# Reshaping a Nanobody Surface Against a DUF3859 Domain-Containing Protein

The target is a DUF3859 domain-containing protein from Paracoccaceae.

Target sequence: MIDPSVAALQLGVFCALQEMNQRPAPGTLSGWIHVPEGEIDFHWPDRQIVPAQIGLAFGVKSRMTPGVFASGEMRVYRPGRTTPETWDSTFTDLSDQFGFFRFDREDELIPGTWRFEAWAGETRLYAVEFEVAPTAALPRIAQACGAIS

Starting nanobody, the first baseline, numbered sequentially along the chain: EVQLVESGGGLVQPGGSLRLSCAASGRLSGINLMGWYRQAPGKGRELVAGINAEDDRTGYADSVKGRFTISRDNAKNTLYLQMNSLRPEDTAVYYCAFELRAVLGLAFGPYRYWGQGTLVTVSS

A model of the two together, with the target as the first chain:
């Protein structure tokens, strides 16, 4: 279900490796963050079946209805886990809100159902699922990201 | 990196006004949202006002609409919060934050630069 405060919700997959620049981030565990070079848009909009491949990102882009102005968090449930990965987020009508996961490491390539939830306080704004599948099942997407790099 | 310094906090009577300032320096490219947050004792940090870095559209939490006004001076890289008709429940440490989108460990979402905060106390 999508809460009425969500005016637009887009989801999909994109190739993330070539669109990120590293910047110093004191106070983070690694000391670094990766920042998009430009505006994020999906290479495969509406795609919810995702190859398990390093460099792919998948998730949700949303916009709130006029007058909505809240902070909250994203929650991502990996297959077989009951405790989500969480991070703070901003849910306002001033800009798009992004909740993406990027595969950076082999141990993150867990096939199965991944659930993304957005929360403002006790209100769940949306919940969407992606199915992560082995790359052999989705060779066109897996190869296209390599060609872009 | 971005450095943010707030000023303008203090003690004020109910119904009074304060103007907070946030001076920004450093690499400001990529900032998409600038805002004011507040944290009252024993509570979580609350977003109270924001301004879009590209088009200056503004937004406010319901608790401050009509009383607070966010603005900025691009030439001075300074963000402002004009607070009018102050109430005791507005008592908090106020923080400015500049936001960009980044990968944070395993996730992709907002990364925020924060100031050190400025205390606003509304009391008779």
């Amino acid at each position: 279900m999508i809460d009425p405060s969500v005016a637009a919700l887009q989801l999909g997959v994109f190739c993330a490796l070539q669109e990120m620049n590293q910047r110093p981030a004191p106070g983070t565990l690694s000391g670094w963050i990766h920042v998009p070079e430009g505006e994020i848009d999906f290479h495969w909009p509406d795609r919810q079946i995702v190859p398990a491949q390093i460099g792919l990102a998948f998730g949700v882009k949303s916009r709130m209805t006029p007058g909505v102005f809240a902070s909250g968090e994203m929650r991502v449930y990996r297959p077989g886990r009951t405790t989500p990965e969480t991070w703070d987020s901003t849910f306002t009508d001033l800009s798009d809100q992004f909740g993406f996961f990027r595969f950076d490491r082999e141990d993150e390539l867990i096939p199965g159902t991944w659930r993304f939830e957005a929360w403002a306080g006790e209100t769940r704004l949306y919940a969407v699922e992606f199915e992560v599948a082995p790359t052999a099942a989705l060779p066109r997407i897996a190869q296209a990201c390599g060609a872009i790099s | 990196e971005v450095q943010l310094v707030e000023s303008g906090g203090g003690l004020v009577q109910p119904g009074g006004s304060l103007r907070l300032s946030c001076a920004a320096s450093g690499r400001l490219s990529g900032i998409n949202l600038m805002g004011w947050y507040r944290q009252a004792p024993g509570k979580g940090r609350e977003l109270v006002a924001g301004i879009n870095a590209e088009d200056d559209r503004t937004g406010y939490a319901d608790s401050v609409k009509g009383r607070f006004t966010i603005s900025r001076d691009n030439a001075k890289n300074t963000l402002y919060l004009q607070m009018n008709s102050l109430r005791p429940e507005d008592t908090a440490v106020y923080y400015c934050a500049f936001e960009l989108r980044a990968v944070l460990g395993l996730a992709f979402g907002p990364y925020r630069y924060w100031g050190q905060g400025t205390l606003v106390t509304v009391s008779s």

Everything reported here is computed, not measured: the structures are models, and each outcome rests on how a structure prediction model scored the interface, not on a binding assay.

## Arg57→Tyr, Gly59→Tyr and Arg112→Ile

In CDR2, Arg57 hydrogen-bonded to the backbone of the target's Asp93 and Leu94 and packed against Leu94, though it lay near the like-charged Arg63. Gly59 lightly touched the target's Phe69 and Leu94. In CDR3, Arg112 hydrogen-bonded to Thr90 and to the backbone of Ser89. The triple mutant was predicted to bind far worse, so the baseline was kept. The model found no reliable placement for any of the three new side chains. Bulk at Gly59 may have been a problem, but the mutations cannot be separated.

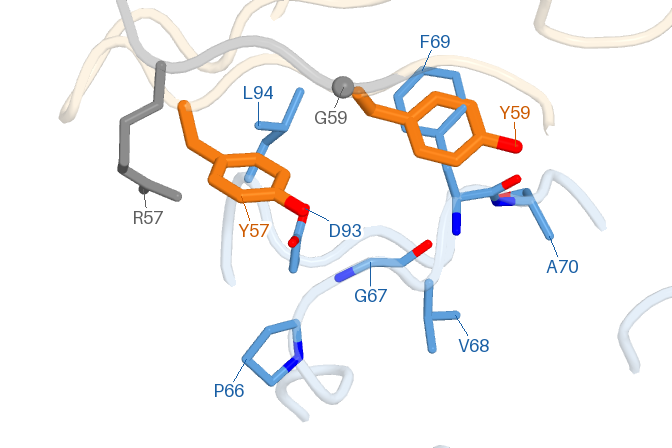
Arg57→Tyr and Gly59→Tyr, with the old side chains gray, the new ones orange and target residues including Phe69, Asp93 and Leu94 blue; the mutant is laid onto the earlier pose. Each close-up shows one of several predicted models, with close polar atoms joined by dashes; the discussion ignores those that don't recur across predictions.

## Glu99→Tyr and Tyr113→Trp

Both positions lie in CDR3. Glu99 hydrogen-bonded to the target's Thr90, while Tyr113 made only slight contact with Arg23. This mutant was expected to be a far weaker binder, and the baseline did not change. Tyr99 only grazed Thr90, and Trp113 touched Arg23 no more than tyrosine had. Contacts also disappeared elsewhere: Ala102 with Ile33, Leu106 with Glu108, and Arg112's hydrogen bond to Thr90. Losing the polar Glu99–Thr90 link is a plausible contributor.

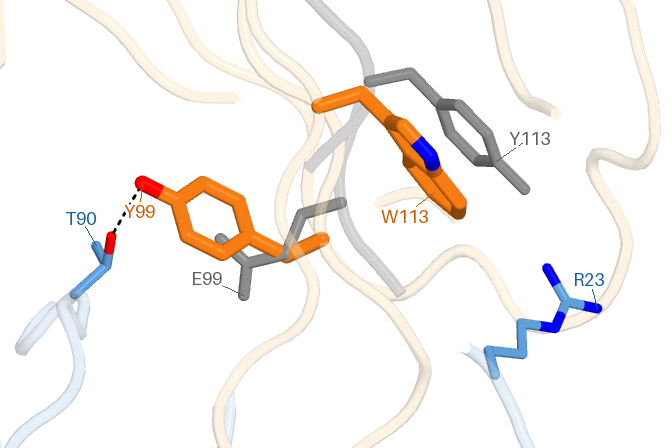
Glu99→Tyr and Tyr113→Trp beside the target's Arg23 and Thr90.

## Leu33→Ser and Arg112→Gln

Leu33, in CDR1, packed against the target's Leu94. Arg112 held Thr90 and the backbone of Ser89 through hydrogen bonds. With both residues replaced, the modelled interaction became much weaker, and the mutant was set aside. Ser33 had no lasting contact with the target, and Gln112 kept only a light touch on Thr90. Serine is small and polar, so it probably could not replace leucine's hydrophobic contact with Leu94; how much Gln112 added to the loss is unclear.

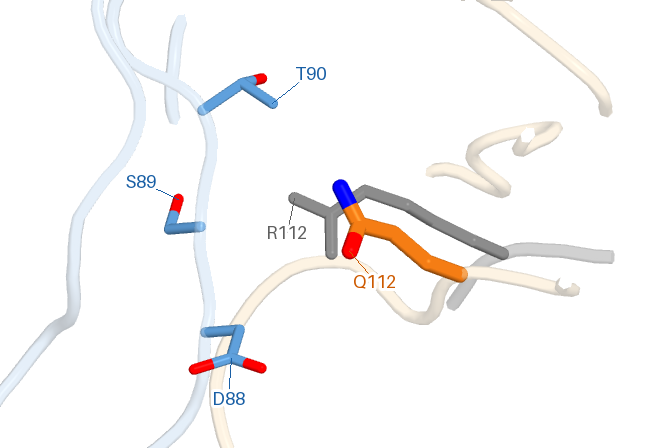
Arg112→Gln near the target's Asp88, Ser89 and Thr90.

## Gly50→Tyr and Val103→Asp

Gly50, in CDR2, made marginal contact with the target's Phe69 and Leu94. Val103, in CDR3, packed against Met20 and His34 and also paired with His34 backbone to backbone. The double mutant came out far behind in the prediction, leaving the baseline as it was. Neither new side chain could be placed reliably. A negative charge beside Met20 is a likely liability, although the large tyrosine at position 50 may have contributed too.

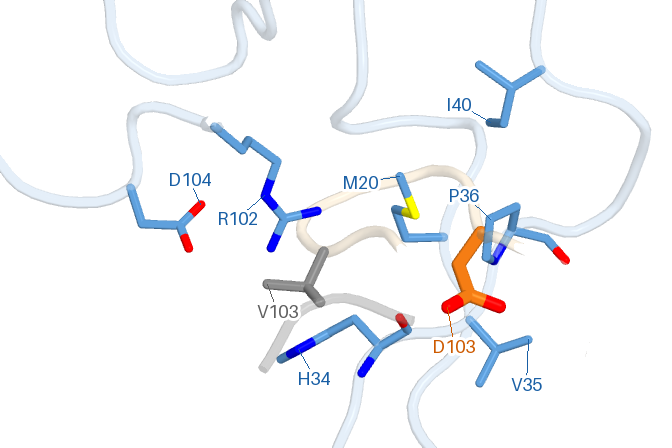
Val103→Asp, laid onto the earlier pose, among target residues including Met20, His34 and Val35.

## Arg101→Pro and Leu106→Ser

Two more CDR3 residues changed here. Arg101 packed against the target's Phe98, and Leu106 against Phe101 and Glu108. The mutant was predicted to bind better, and it became the new baseline. Yet Pro101 only brushed Phe98, and Ser106 had just a slight contact with Asp104. The one gain was in the framework, where Leu47 now also reached Ala70. These contacts do not explain the improvement, nor do they show which mutation mattered.

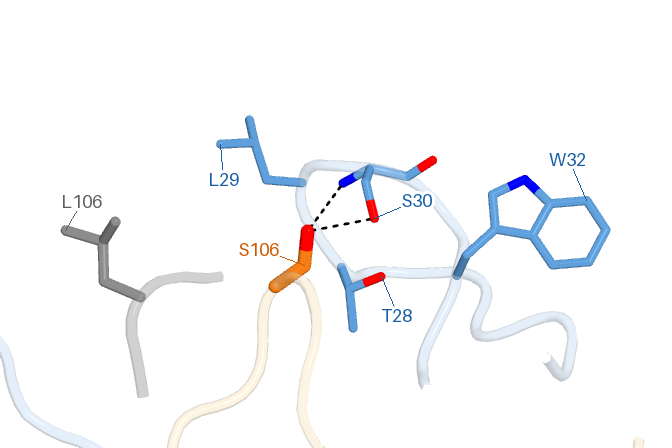
Leu106→Ser, with the old binder laid onto the new pose, near the target's Thr28, Leu29, Ser30 and Trp32.

## Leu104→Val and Phe108→Ile

In the new baseline, Leu104 packed against the target's Phe14 and paired with the backbone of His34. Phe108 packed against Val76, Trp87, Phe100 and Phe101, and its backbone paired with that of Phe100. The prediction put this mutant level with the baseline, which was retained. Val104 moved to Thr28 and Ile33 and lost the His34 pairing. Ile108 packed against Phe14, Phe100 and Arg102 and kept its backbone pairing. Both replacements stayed hydrophobic, which may be why so little changed overall.

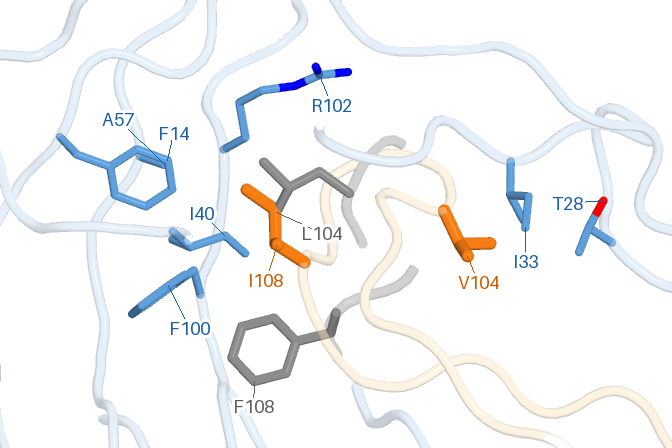
Leu104→Val and Phe108→Ile, with the old binder laid onto the new pose, near target residues including Phe14, Ile33 and Phe100.

## Ser106→Tyr and Tyr111→Leu

Ser106 made only slight contact with the target's Asp104. Tyr111, also in CDR3, packed against Ala25, Thr28 and Ile33 and hydrogen-bonded to the backbone of Pro26. The mutations were predicted to destabilize the complex, and the baseline stood. Tyr106 did gain packing against Leu29 and Glu108, but Leu111 kept only Ile33. The loss of an aromatic ring at position 111 may have outweighed the new contacts at 106.

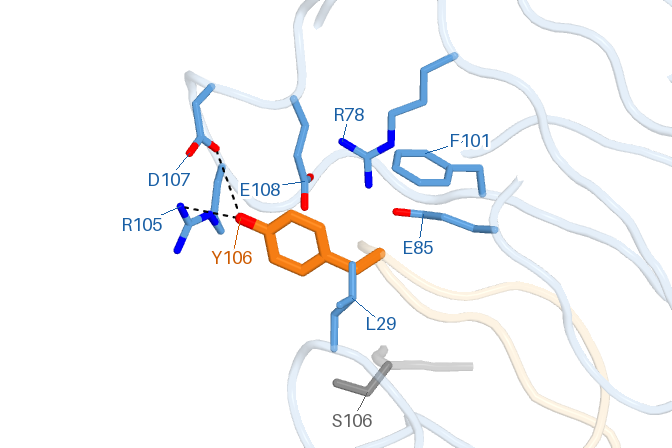
Ser106→Tyr, with the old binder laid onto the new pose, near target residues including Leu29, Phe101 and Glu108.

## Ser29→Asp, Asn32→Asp and Ala107→Ile

In CDR1, Ser29 bonded to the target's Arg23 through both its backbone and its side chain, while Asn32 lightly touched Ser95. In CDR3, Ala107 packed against Trp87. Predicted binding was essentially unchanged, so this mutant did not replace the baseline. Asp29 kept the backbone bond and formed a salt bridge with Arg23, Asp32 had no steady contact, and Ile107 stayed on Trp87. Phe108 gained Phe98 as Leu47 lost Ala70. Opposite charges suit the Arg23 site, but here they brought no visible net benefit.

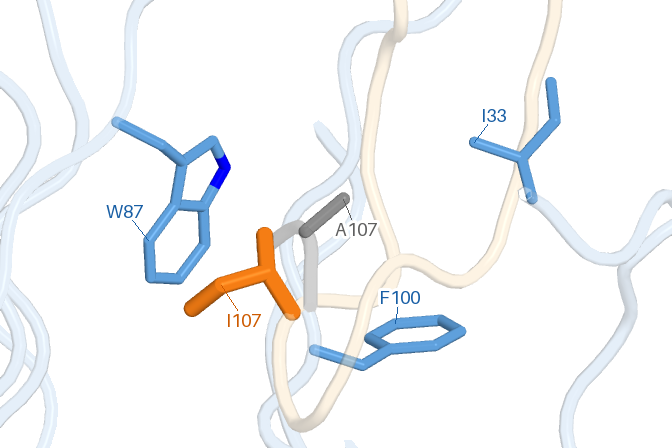
Ala107→Ile near the target's Ile33, Trp87 and Phe100.

## Ser106→Lys, Phe108→Gly and Arg112→Ile

Ser106 still only skimmed Asp104, and Phe108 filled its hydrophobic site around Trp87 and Phe100. Arg112 packed against the target's Asp88 and Ser89, with hydrogen bonds to Thr90 and the backbone of Ser89. The triple mutant was expected to be a weaker binder, and the baseline remained in place. Lys106 packed against Leu29 but sat near the like-charged Arg105. Gly108 kept only the backbone pairing with Phe100, and Ile112 kept only Asp88. Glycine has no side chain to fill a hydrophobic site, a likely part of the loss.

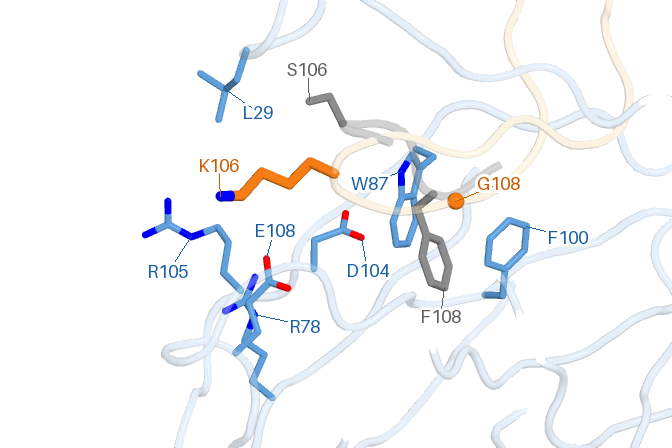
Ser106→Lys and Phe108→Gly near target residues including Leu29, Trp87, Phe100 and Arg105.

## Arg27→Ser, Gly59→Leu and Tyr113→Val

Arg27, in CDR1, packed against the target's Arg23 despite their like charges. Gly59 had marginal contact with Phe69 and Leu94, and Tyr113 with Pro24. In the prediction, this mutant fell far behind, and the baseline was unchanged. Leu59 actually gained packing against Gly67, Phe69 and Leu94, whereas Ser27 only grazed Arg23 and Val113 lost steady contact. The contacts alone do not account for so large a drop.

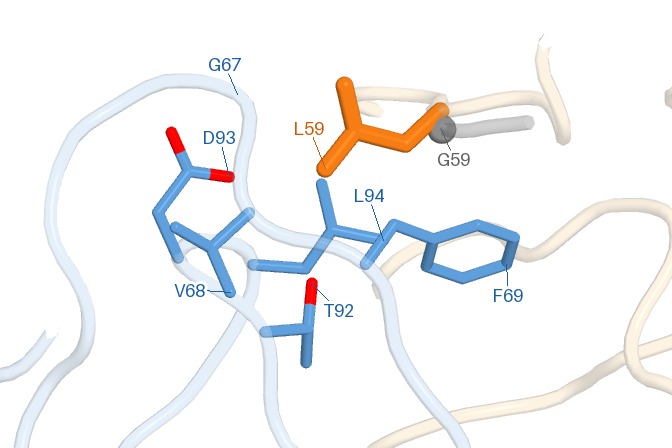
Gly59→Leu near target residues including Gly67, Phe69 and Leu94.

## Asp55→Thr, Ala107→Ile and Arg112→Phe

Asp55, in CDR2, had no steady contact with the target. Ala107 packed against Trp87, and Arg112 combined packing against Asp88 and Ser89 with its hydrogen bonds to Thr90 and Ser89. The modelled interaction became stronger, and this mutant took over as the baseline. Thr55 still touched nothing steadily, and Ile107 stayed on Trp87. Phe112 gave up the hydrogen bonds but packed against Asp88, Ser89 and Thr90. Arg57 gained a salt bridge with Asp93 while losing its bond to Leu94's backbone, Phe108 gained Phe98, and Leu47 lost Ala70. Phenylalanine's broad surface may have helped, but the effect was not isolated.

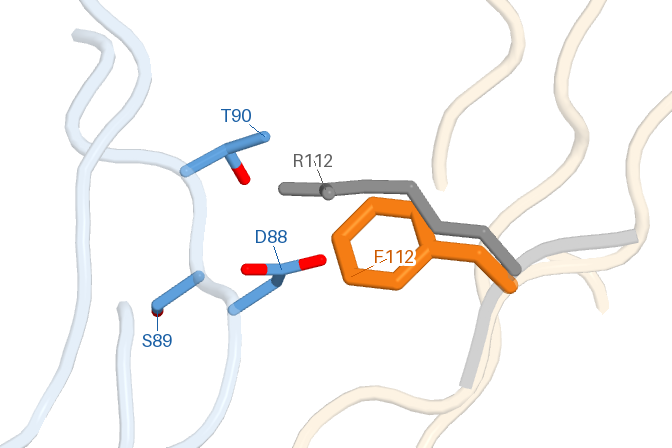
Arg112→Phe near the target's Asp88, Ser89 and Thr90.

## Arg57→Gln, Leu100→Tyr and Pro101→Gly

Arg57 now held Asp93 by a salt bridge and a hydrogen bond to its backbone, and packed against Leu94. In CDR3, Leu100 packed against the target's Val35 and Pro101 against Phe98. The triple mutant was predicted to bind worse and was not carried forward. Gln57 only grazed Leu94, Tyr100 kept Val35 and added a hydrogen bond to Arg23, and Gly101 barely met Phe98. Val103 also lost Met20 and its pairing with His34. Uncharged glutamine cannot form the salt bridge to Asp93, which may explain part of the decline.

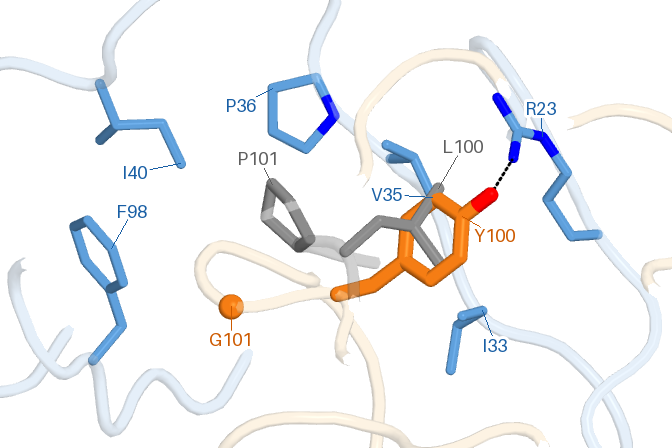
Leu100→Tyr and Pro101→Gly near target residues including Arg23, Val35 and Phe98.

## Leu33→Ile, Leu100→Ile and Tyr113→Phe

Leu33 packed against the target's Leu94 and Leu100 against Val35, while Tyr113 lay lightly against Arg23, Pro24 and Ile33. The mutant was predicted to bind about as well as the baseline, which was kept. Both isoleucines preserved their partners, and Phe113 still touched Pro24 and Ile33. Asn32 gained a hydrogen bond to Ser95, and Tyr111 gained packing against Ala25 and Thr28. Leucine and isoleucine are similar in size and hydrophobicity, consistent with the small effect.

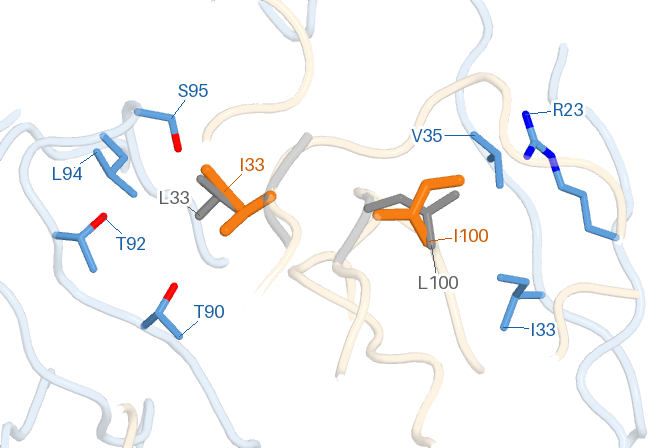
Leu33→Ile and Leu100→Ile near target residues including Val35, Leu94 and Ser95.

## Arg57→Lys, Glu99→Pro and Val103→Gly

Arg57 held Asp93 and Leu94, Glu99 hydrogen-bonded to Thr90, and Val103 packed against the target's Met20 and Arg102 while pairing with His34's backbone. Together, the mutations were predicted to destabilize the complex strongly, so the baseline persisted. Lys57 reproduced all of arginine's contacts, but Pro99 had none, and Gly103 paired with Phe98's backbone instead of His34's. The whole binder shifted, and Arg27 and Ser29 lost contacts with Arg23. Proline cannot supply glutamate's polar side chain, a probable factor alongside the loss of valine.

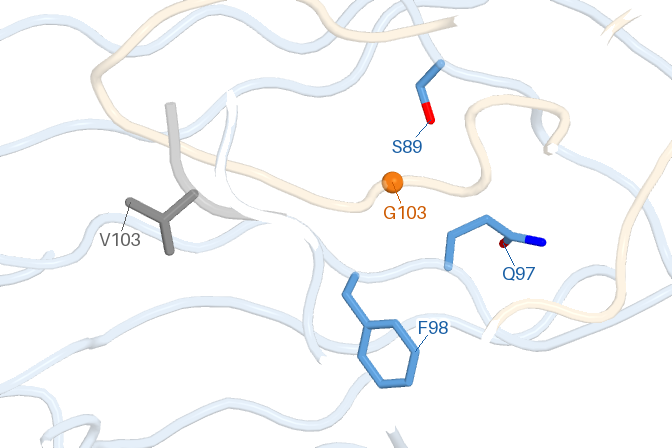
Val103→Gly, with the old binder laid onto the new pose, near the target's Ser89, Gln97 and Phe98.

## Pro110→Arg and Tyr111→Asn

These CDR3 neighbors packed against different target residues: Pro110 against Ser89 and Tyr111 against Ile33. The double mutant was expected to be a much weaker binder, and the baseline held. The pose shifted, leaving Arg110 without steady contact and Asn111 hydrogen-bonded to the backbone of Asp88. Asn32 gained hydrogen bonds to Ser95 and the backbone of Asp96, but Arg27 lost Arg23 and Ala102 lost Ile33. Small, polar asparagine is a poor substitute for an aromatic ring against Ile33, though Arg110 may share the blame.

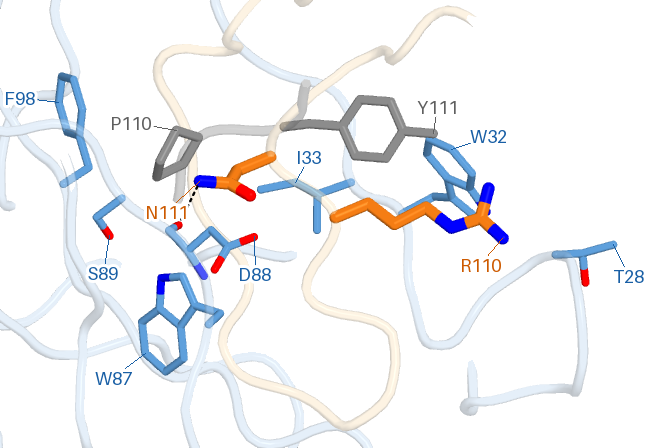
Pro110→Arg and Tyr111→Asn near target residues including Ile33, Asp88 and Ser89.

## Ile107→Val, Phe108→Met and Tyr111→Phe

Ile107 packed against the target's Trp87 and Tyr111 against Ile33. Phe108 sat among Phe14, Ala16, Met20, Pro36, Ile40, Phe98 and Phe100. No meaningful change in binding was predicted, and the baseline carried on. Val107 kept Trp87. Met108 kept Phe14, Ile40 and Phe100, added Arg102 and retained the backbone pairing. Phe111 packed against Ala25, Thr28 and Ile33. All three sites kept hydrophobic side chains, and position 111 kept its aromatic ring, which fits the neutral result.

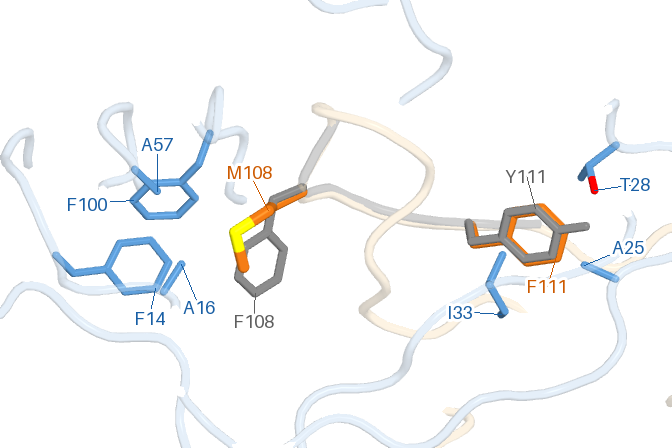
Phe108→Met and Tyr111→Phe near target residues including Phe14, Ala25, Ile33 and Phe100.

## Glu99→Asn, Leu100→Glu and Tyr111→Glu

Glu99 hydrogen-bonded to Thr90, Leu100 packed against the target's Val35, and Tyr111 packed against Ile33. The modelled interaction weakened greatly, and the baseline was again retained. Asn99 only grazed Thr90, and Glu111 only grazed Ile33. Glu100 kept Val35 and formed a salt bridge with Arg23, but Ser29 lost both of its bonds to that same arginine. A charged side chain facing Ile33 is a likely handicap, though Asn99 may also have contributed.

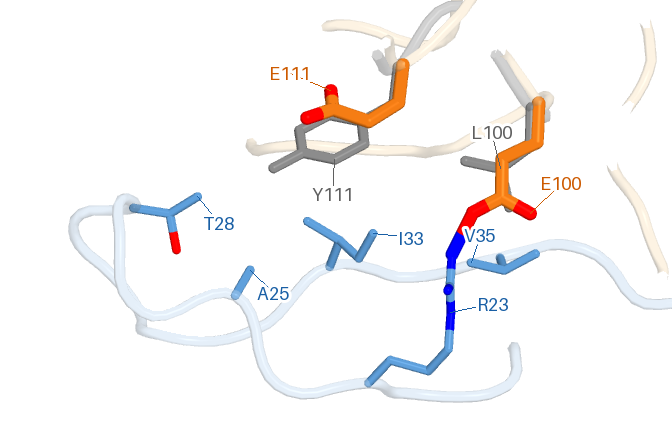
Leu100→Glu and Tyr111→Glu near the target's Arg23, Ala25, Thr28, Ile33 and Val35.

## The Final Design

The best design was the baseline set by Asp55→Thr, Ala107→Ile and Arg112→Phe, which also carried Arg101→Pro and Leu106→Ser. It was predicted to bind far better than the starting nanobody.

Final sequence: EVQLVESGGGLVQPGGSLRLSCAASGRLSGINLMGWYRQAPGKGRELVAGINAETDRTGYADSVKGRFTISRDNAKNTLYLQMNSLRPEDTAVYYCAFELPAVLGSIFGPYFYWGQGTLVTVSS

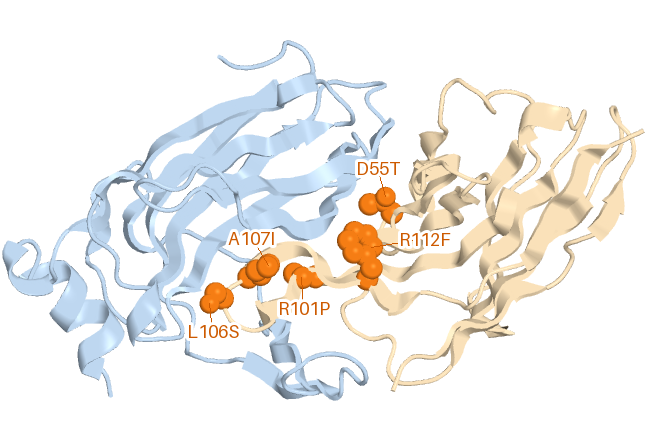
The whole final complex, with the target pale blue, the binder pale orange and the side chains that differ from the start shown as orange spheres.

## What This Target Wants from a Binder

The predictions favor a largely hydrophobic CDR3 surface, supported by a few polar anchors. Position 108 needs a sizeable hydrophobic side chain: isoleucine and methionine were tolerated in place of phenylalanine, while glycine appeared in a weaker mutant. Position 111 favors an aromatic residue against Ile33. Phenylalanine was neutral there, whereas leucine, asparagine and glutamate all appeared in mutants that lost ground. Leucine or isoleucine suits positions 33 and 100, and isoleucine or valine suits 107. At 112, phenylalanine belonged to an improved combination, while isoleucine and glutamine did not.

Among the polar anchors, Glu99 looks valuable for its bond to Thr90, since every mutant that replaced it was predicted to be far weaker. A positive charge at 57 can pair with Asp93, and lysine reproduced arginine's contacts, although in a mutant that failed for unresolved reasons.

The predictions advise against bulk at Gly59, and against aspartate or glycine at Val103. They also caution that added contacts alone do not guarantee a gain. Because these mutations always came in combinations, each lesson about a single position remains tentative.